Q: The target is the abasic site processing protein from Asticcacaulis: MWDAKTITVLAKNREGLVVDIEMHWGLIPATYTGFVESWEASTVNARLETVADLPSFQNAWTLKRRVIIPVETYVQKVSTGLNVFGGKPVAKKVAITRADGKPFGVAGIYDHAKTMDGPILSVASLTRHPGPRMAKVHDREPVVVDFENWRAWLDGSDEVDLSTPWADDAFELKPAR

The starting design is a 78-residue minibinder: EEVEVESDDDDGGSSTTLRMLGRKRLAEFLEMVIEEYFGDNPELLEEARRKRPGSDREKRYEARREFLEELEEEEEER

Predicted starting complex, target first:
């Protein structure tokens, strides 16, 4: 079946093992019982600052249904404002990569819904207010979890710091088409 | 291998695209994760490796089914 919005995420199963699972990108909450195509809310991203209070995300957040989304590149469409790359606006999109070229993990939450199309696993990626460098490009930043904290995040720990922006020297920004 | 998905963010008009690891690189990366988490326990490490689907499509389908079944069981116990 068409799954143009399916991504692979890392999740902890009931035995406590980390597994890779394909999920629909665009969280459909457990309370939704309609058709997948009829889910029109924008739930691809969840804002860390409000996620606990929004109906679409509240179940996943409260139940600590957490994932890590391993990516090579995060591409963000940017506004056409001035000074995107030191002056004139020159790109509609910015590619974000780790400075050392390795993959990185974006925090996410998932839910399970019994839709008219059958059961579905779906995921939202977490975003936050940007750090100083990213703020010059866009008003949101992906919540990146350092590798040493992935297990704690997936285990449901409240001790993982999601509020510190990605260090300015830890990533590269390049124009993307 | 890439998955491109556009989103409307809450500010309107913005979109995000993820370029994901291909199957081979993901399998290598997950092996590193499993060794980091279970490397001190040979029995758990072996079990984690046996349950990892890797690039095998049938094993990935089975792993997703098992994950979903476990989730449904938890929901019924509530």
């Amino acid at each position: 079946m068409w799954d143009a919005k399916t991504i692979t995420v890392l999740a902890k199963n009931r035995e406590g093992l980390v597994v890779d699972i394909e999920m629909h990108w665009g969280l459909i909450p457990a309370t939704y019982t309609g058709f997948v195509e009829s889910w029109e809310a924008s739930t691809v991203n969840a804002r860390l600052e409000t996620v606990a209070d929004l109906p679409s995300f509240q179940n996943a957040w409260t139940l600590k249904r957490r994932v890590i989304i391993p990516v090579e590149t995060y591409v963000q469409k940017v506004s056409t404002g001035l000074n995107v790359f030191g002056g004139k606006p020159v790109a509609k999109k910015v590619a974000i990569t780790r400075a050392d070229g390795k993959p990185f993990g974006v925090a996410g939450i998932y839910d399970h819904a019994k839709t008219m199309d059958g059961p579905i696993l779906s995921v939202a990626s977490l975003t936050r207010h940007p750090g100083p460098r990213m703020a010059k490009v866009h008003d949101r930043e992906p919540v990146v979890v350092d590798f040493e904290n992935w297990r704690a995040w997936l285990d449901g720990s409240d001790e993982v710091d999601l509020s510190t922006p990605w260090a300015d020297d830890a990533f590269e920004l390049k124009p993307a088409r | 291998e890439e998955v491109e998905v556009e989103s409307d963010d809450d500010d309107g008009g913005s979109s995000t695209t993820l370029r994901m690891l291909g199957r081979k690189r993901l399998a290598e990366f997950l092996e590193m994760v499993i060794e980091e988490y279970f490397g001190d326990n040979p029995e758990l490490l072996e079990e984690a490796r046996r349950k990892r689907p890797g690039s095998d499509r049938e094993k990935r389908y089975e792993a997703r089914r098992e994950f979903l079944e476990e989730l449904e069981e938890e929901e019924e116990e509530r």

How does it sit on the target?

A: All structures and binding outcomes here are computed predictions, not measurements. The binder's second strand pairs with the target's E72–V75 strand, setting binder L18 and M20 against hydrophobic side chains. Its first helix runs from target T8 toward W150, and its third lies across target R14, Y110 and H112.

Q: With that design as the current lead, how do the binder substitutions L26→V and F38→P change affinity?

A: They probably leave it unchanged, by prediction. Valine keeps leucine's contact with target T8 and adds L10 and P70, while proline gives up target L17 and only grazes R151. The lead stays.

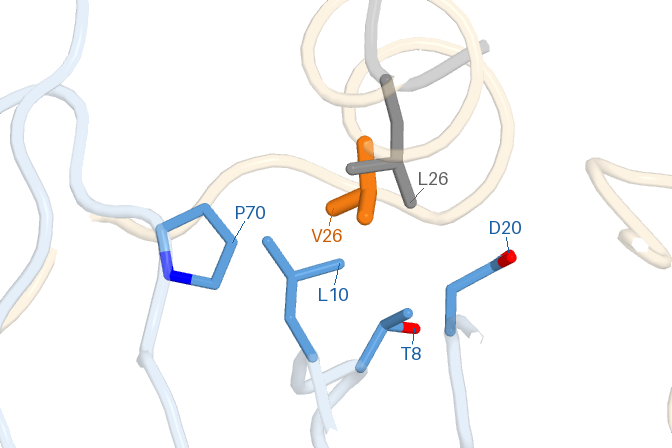
L26→V, with the old side chain gray, the new one orange, and target T8, L10, D20 and P70 blue. Each close-up shows one of several predicted models, with close polar atoms joined by dashes; some don't hold up in repeat predictions, and the text doesn't count them.

Q: Claim: the mutant with S15→T and L26→D beats the current lead. Agree or disagree?

A: Disagree; it is predicted to bind worse. Threonine loses serine's backbone hydrogen bonds to target Q76 and K77, and aspartate lets go of target T8. A disturbed loop or a charge at a nonpolar position could be responsible.

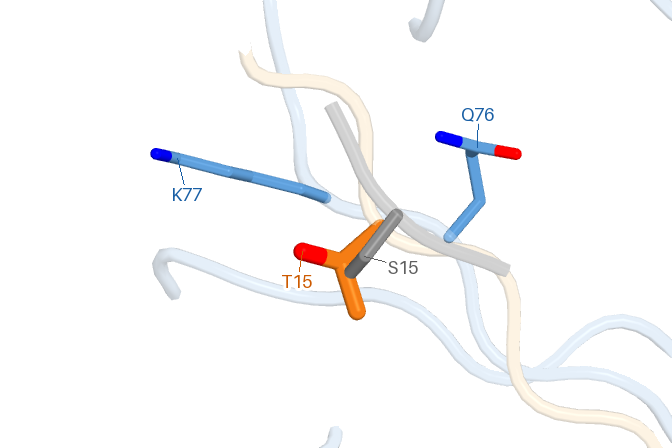
S15→T beside target Q76 and K77.

Q: With M20→S and F38→P, does the binder become less sticky?

A: Yes, much less in the prediction. Methionine rests against target I7, I69 and V71, whereas serine hardly reaches that patch. Proline again leaves target L17, and the binder shifts. Since F38→P is tolerated alongside L26→V, lost hydrophobic bulk at position 20 is the likelier cause.

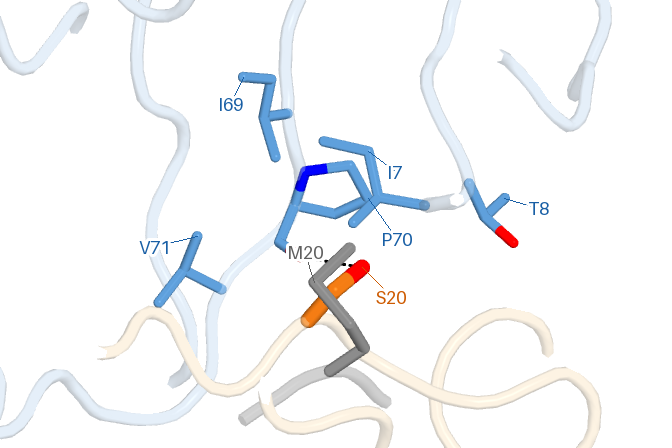
M20→S among target I7, T8, I69, P70 and V71.

Q: Do E73→Q and E74→L favour or disfavour binding?

A: Neither, as modelled. Both third-helix glutamates lose salt bridges to target R14, but glutamine hydrogen-bonds to it and leucine lies against it, which may compensate.

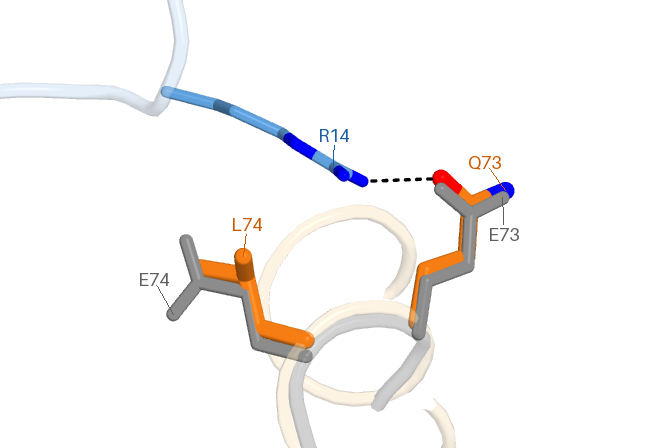
E73→Q and E74→L beside target R14.

Q: Is binding preserved, improved or reduced following D11→Q and L71→Y?

A: Predicted binding is reduced. In the loop, glutamine turns a salt bridge with target R47 into a hydrogen bond. On the third helix, tyrosine keeps leucine's neighbours and hydrogen-bonds to target R65 and Y110. However, binder E75 loses its bond to target H112, and binder E77 its bridge to target R14, so the larger ring may unsettle the helix end.

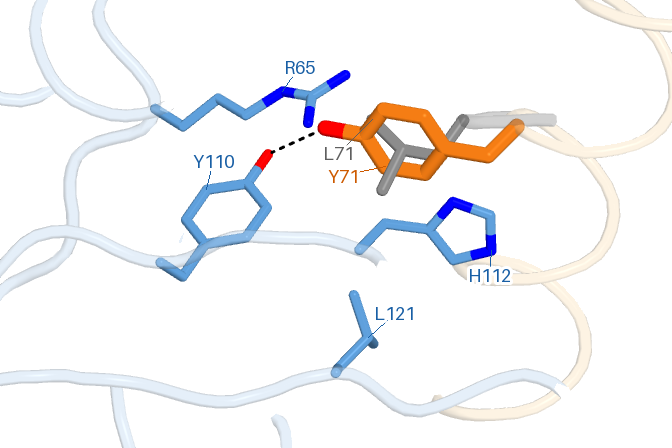
L71→Y among target R65, Y110, H112 and L121.

Q: What is your verdict on R19→Q with L71→Y: a help, a hindrance or neither?

A: A large predicted hindrance. Glutamine preserves the strand pairing and hydrogen-bonds to target T73, but loses arginine's contact with target V75. Tyrosine now misses target Y110, and binder E77 again loses its bridge. Both tyrosine mutants fare poorly, though neither isolates that substitution.

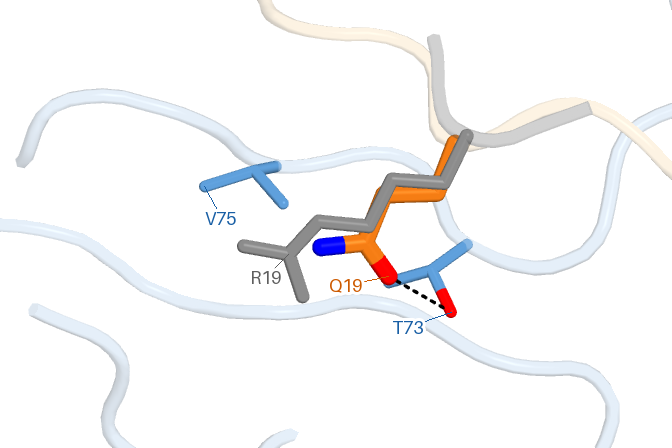
R19→Q beside target T73 and V75.

Q: How do E75→Y and E77→Q change affinity?

A: They are expected to lower it. The glutamates form salt bridges with target R65 and R14 respectively, and the first also bonds to target H112. Neither replacement holds a lasting contact, suggesting that this basic surface prefers acidic partners at the helix end.

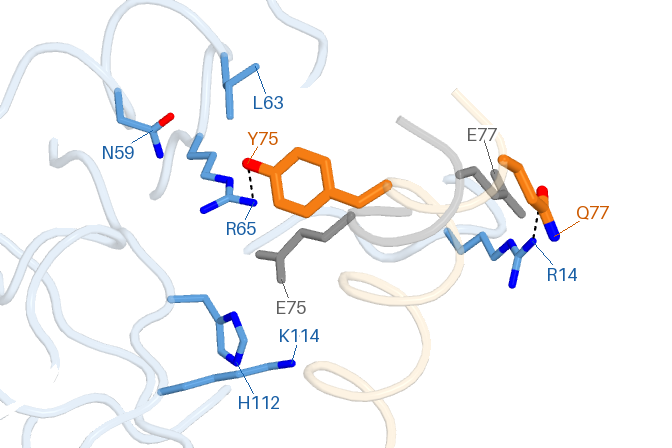
E75→Y and E77→Q near target R14, R65 and H112.

Q: Claim: E4→R with E47→G makes a better binder. Agree or disagree?

A: Disagree; it is computed to be about equal. Position 4, on the first strand, has no stable target partner either way. Glycine loosens the second helix's contact with target L17, apparently at little net cost.

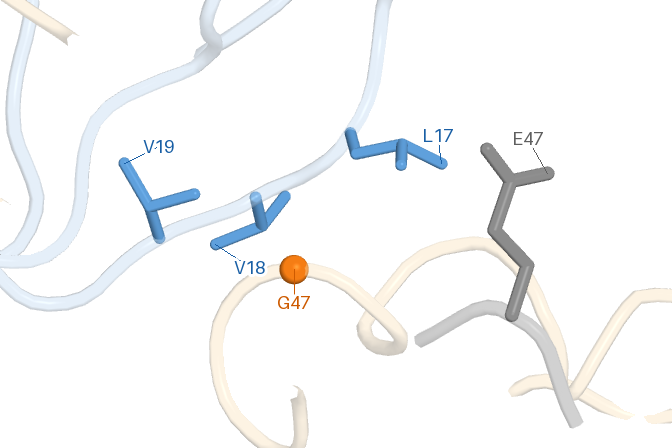
E47→G near target L17, V18 and V19, with the old binder laid onto the new pose.

Q: Do G13→V and Y37→I make the binder less sticky?

A: No, it is modelled as about equally sticky. The loop valine merely brushes target K77. On the first helix, isoleucine retains target V18 and R151 but loses W150 and the hydrogen bond to R151's backbone. New contacts elsewhere may offset that.

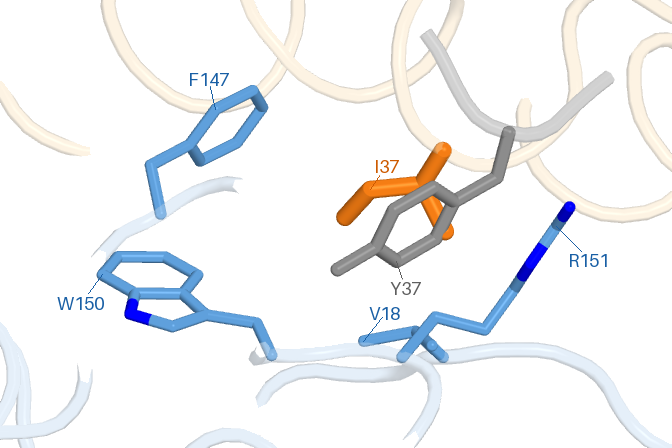
Y37→I among target V18, F147, W150 and R151.

Q: Comment on whether D9→N and D11→N favour binding.

A: They make little predicted difference. Binder N9 settles closer against target S42, while binder N11 loses the salt bridge to target R47. That loop bridge seems dispensable, and the starting design remains the lead.

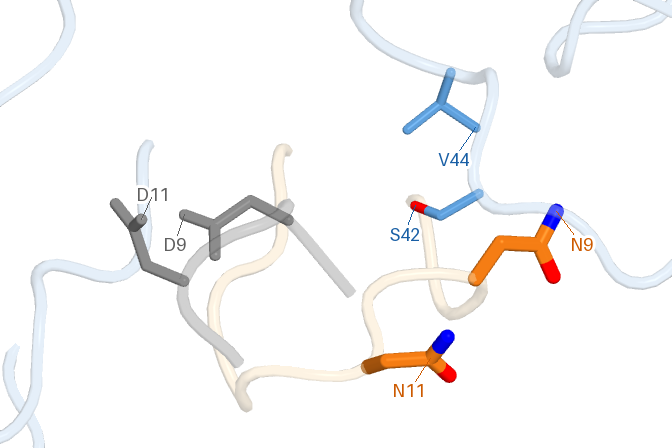
D9→N and D11→N near target S42 and V44, with the old binder laid onto the new pose.

Q: Is binding preserved, improved or reduced following S15→E and L30→M?

A: Improved, by prediction, and this mutant becomes the current lead. Glutamate keeps serine's backbone bonds to target Q76 and K77, and methionine, like leucine, meets target L10 and D20 from the first helix. These unchanged contacts do not explain the gain.

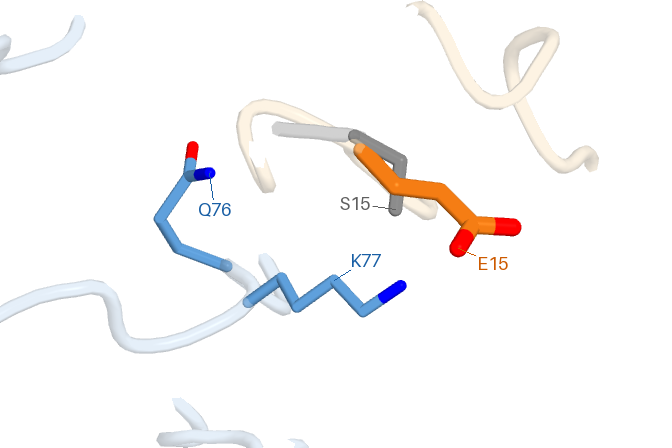
S15→E beside target Q76 and K77.

Q: On that lead, are L18→F and E74→D a help, a hindrance or neither?

A: A predicted hindrance. Phenylalanine leaves target I7 and reaches I69, V106 and S125, while nearby binder T16 loses target W25. Aspartate replaces simple contact with target R14 by a salt bridge. The ring touches more residues, but may fit less well beneath the strand.

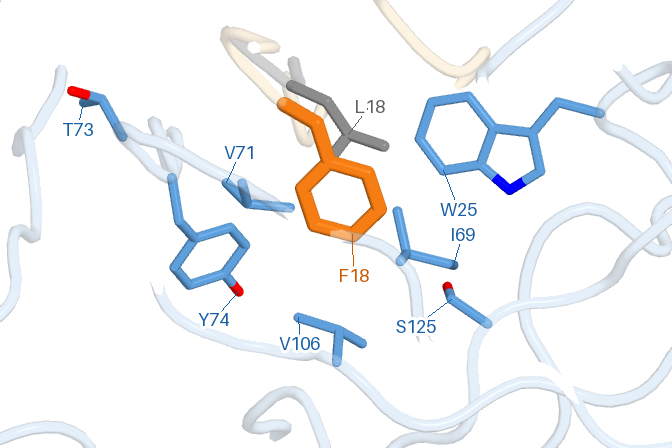
L18→F among target W25, I69, V71, Y74, V106 and S125.

Q: How do Y37→W and R64→V change affinity?

A: They raise predicted affinity, and both carry forward into the current lead. Tryptophan loses tyrosine's hydrogen bond to the backbone of target R151, but still touches V18 and R151 and adds W150 and L154. On the third helix, valine meets target E22 where arginine meets I21. Broader hydrophobic coverage by tryptophan is a plausible reason, though neither substitution is tested alone.

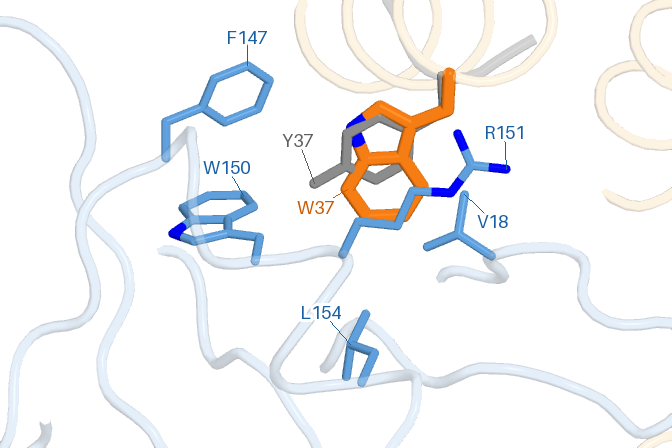
Y37→W among target V18, F147, W150, R151 and L154.

Q: Claim: L26→Q with M30→T improves on the current lead. Agree or disagree?

A: Disagree; predicted binding is much weaker. Both new side chains hydrogen-bond to target D20, and glutamine sits closer to T8, but threonine lacks methionine's reach to target V18. Farther off, the bonds to target Q76 disappear. This helix face seems to prefer nonpolar residues, even where polar ones find partners.

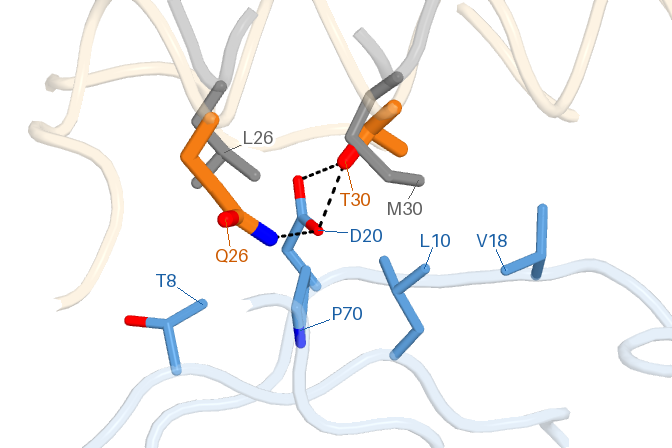
L26→Q and M30→T near target T8, L10, V18 and D20.

Q: With G13→D and E74→D, does the binder become less sticky?

A: No, it is about equally sticky in the prediction, so the lead stays. Binder D13 skims target T127 and R140, where glycine has no steady partner, and binder D74 adds a bridge to target R14. Tolerance of E74→D here points toward L18→F as the cause of that pair's loss.

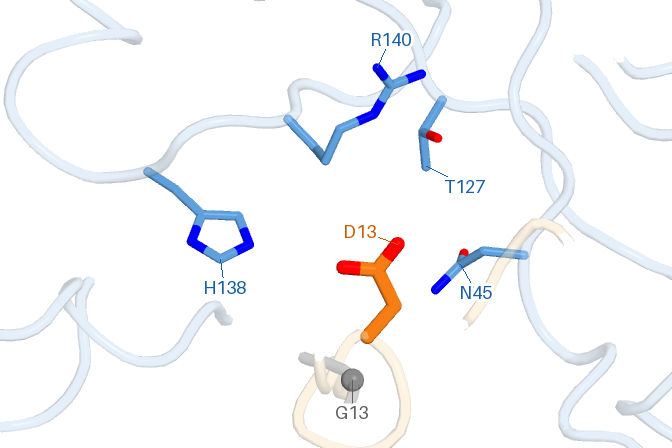
G13→D near target N45, T127, H138 and R140.

Q: Do R25→M and E70→I favour or disfavour binding?

A: They disfavour it, as modelled. On the first helix, methionine still touches target E72 but loses arginine's salt bridge to it and the contact with P103. On the third, isoleucine stays beside target R14 without glutamate's hydrogen bond to its backbone. The bonds to target Q76 also vanish, and any of these losses could matter.

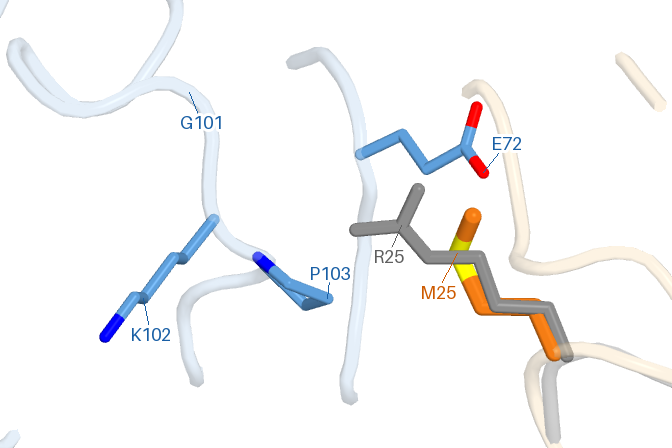
R25→M near target E72, G101, K102 and P103.

Q: Which design comes out best overall?

A: The one carrying S15→E, L30→M, Y37→W and R64→V. It is predicted to bind much better than the start, with a confidently modelled interface.

Its sequence is: EEVEVESDDDDGGSETTLRMLGRKRLAEFMEMVIEEWFGDNPELLEEARRKRPGSDREKRYEAVREFLEELEEEEEER

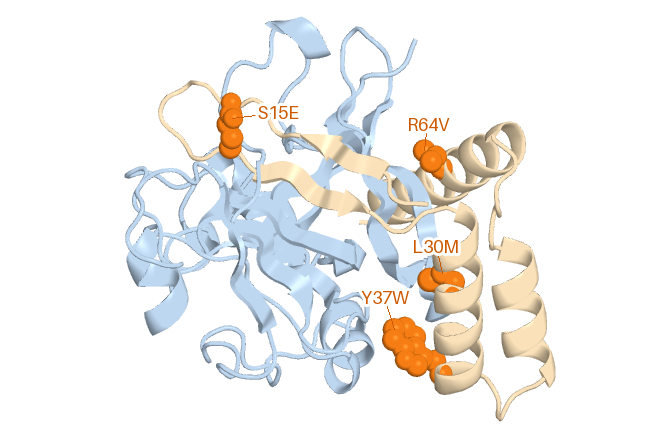
The final complex, with the target pale blue, the binder pale orange, and side chains that differ from the start as orange spheres.

Q: What does this target want from a binder?

A: The predictions favour a paired strand with binder L18 and M20 on the hydrophobic patch around target I7 and V71, and binder R19 reaching target V75. On the first helix, they favour nonpolar residues at 26 and 30, tryptophan at 37 against target W150 and L154, and arginine at 25 opposite target E72. On the third, the best design keeps hydrophobic F67, L68 and L71, has valine at 64, and presents glutamates at 70, 75 and 77 to target R14 and R65. Binder positions 4, 9, 13, 38, 47, 73 and 74 look more forgiving.

The predictions argue against a small polar residue at binder position 20, polar residues at 26 and 30, aromatic rings at 18 or 71, and removing the acids at 75 and 77 together. Because the substitutions come in pairs, each single-position preference remains an inference.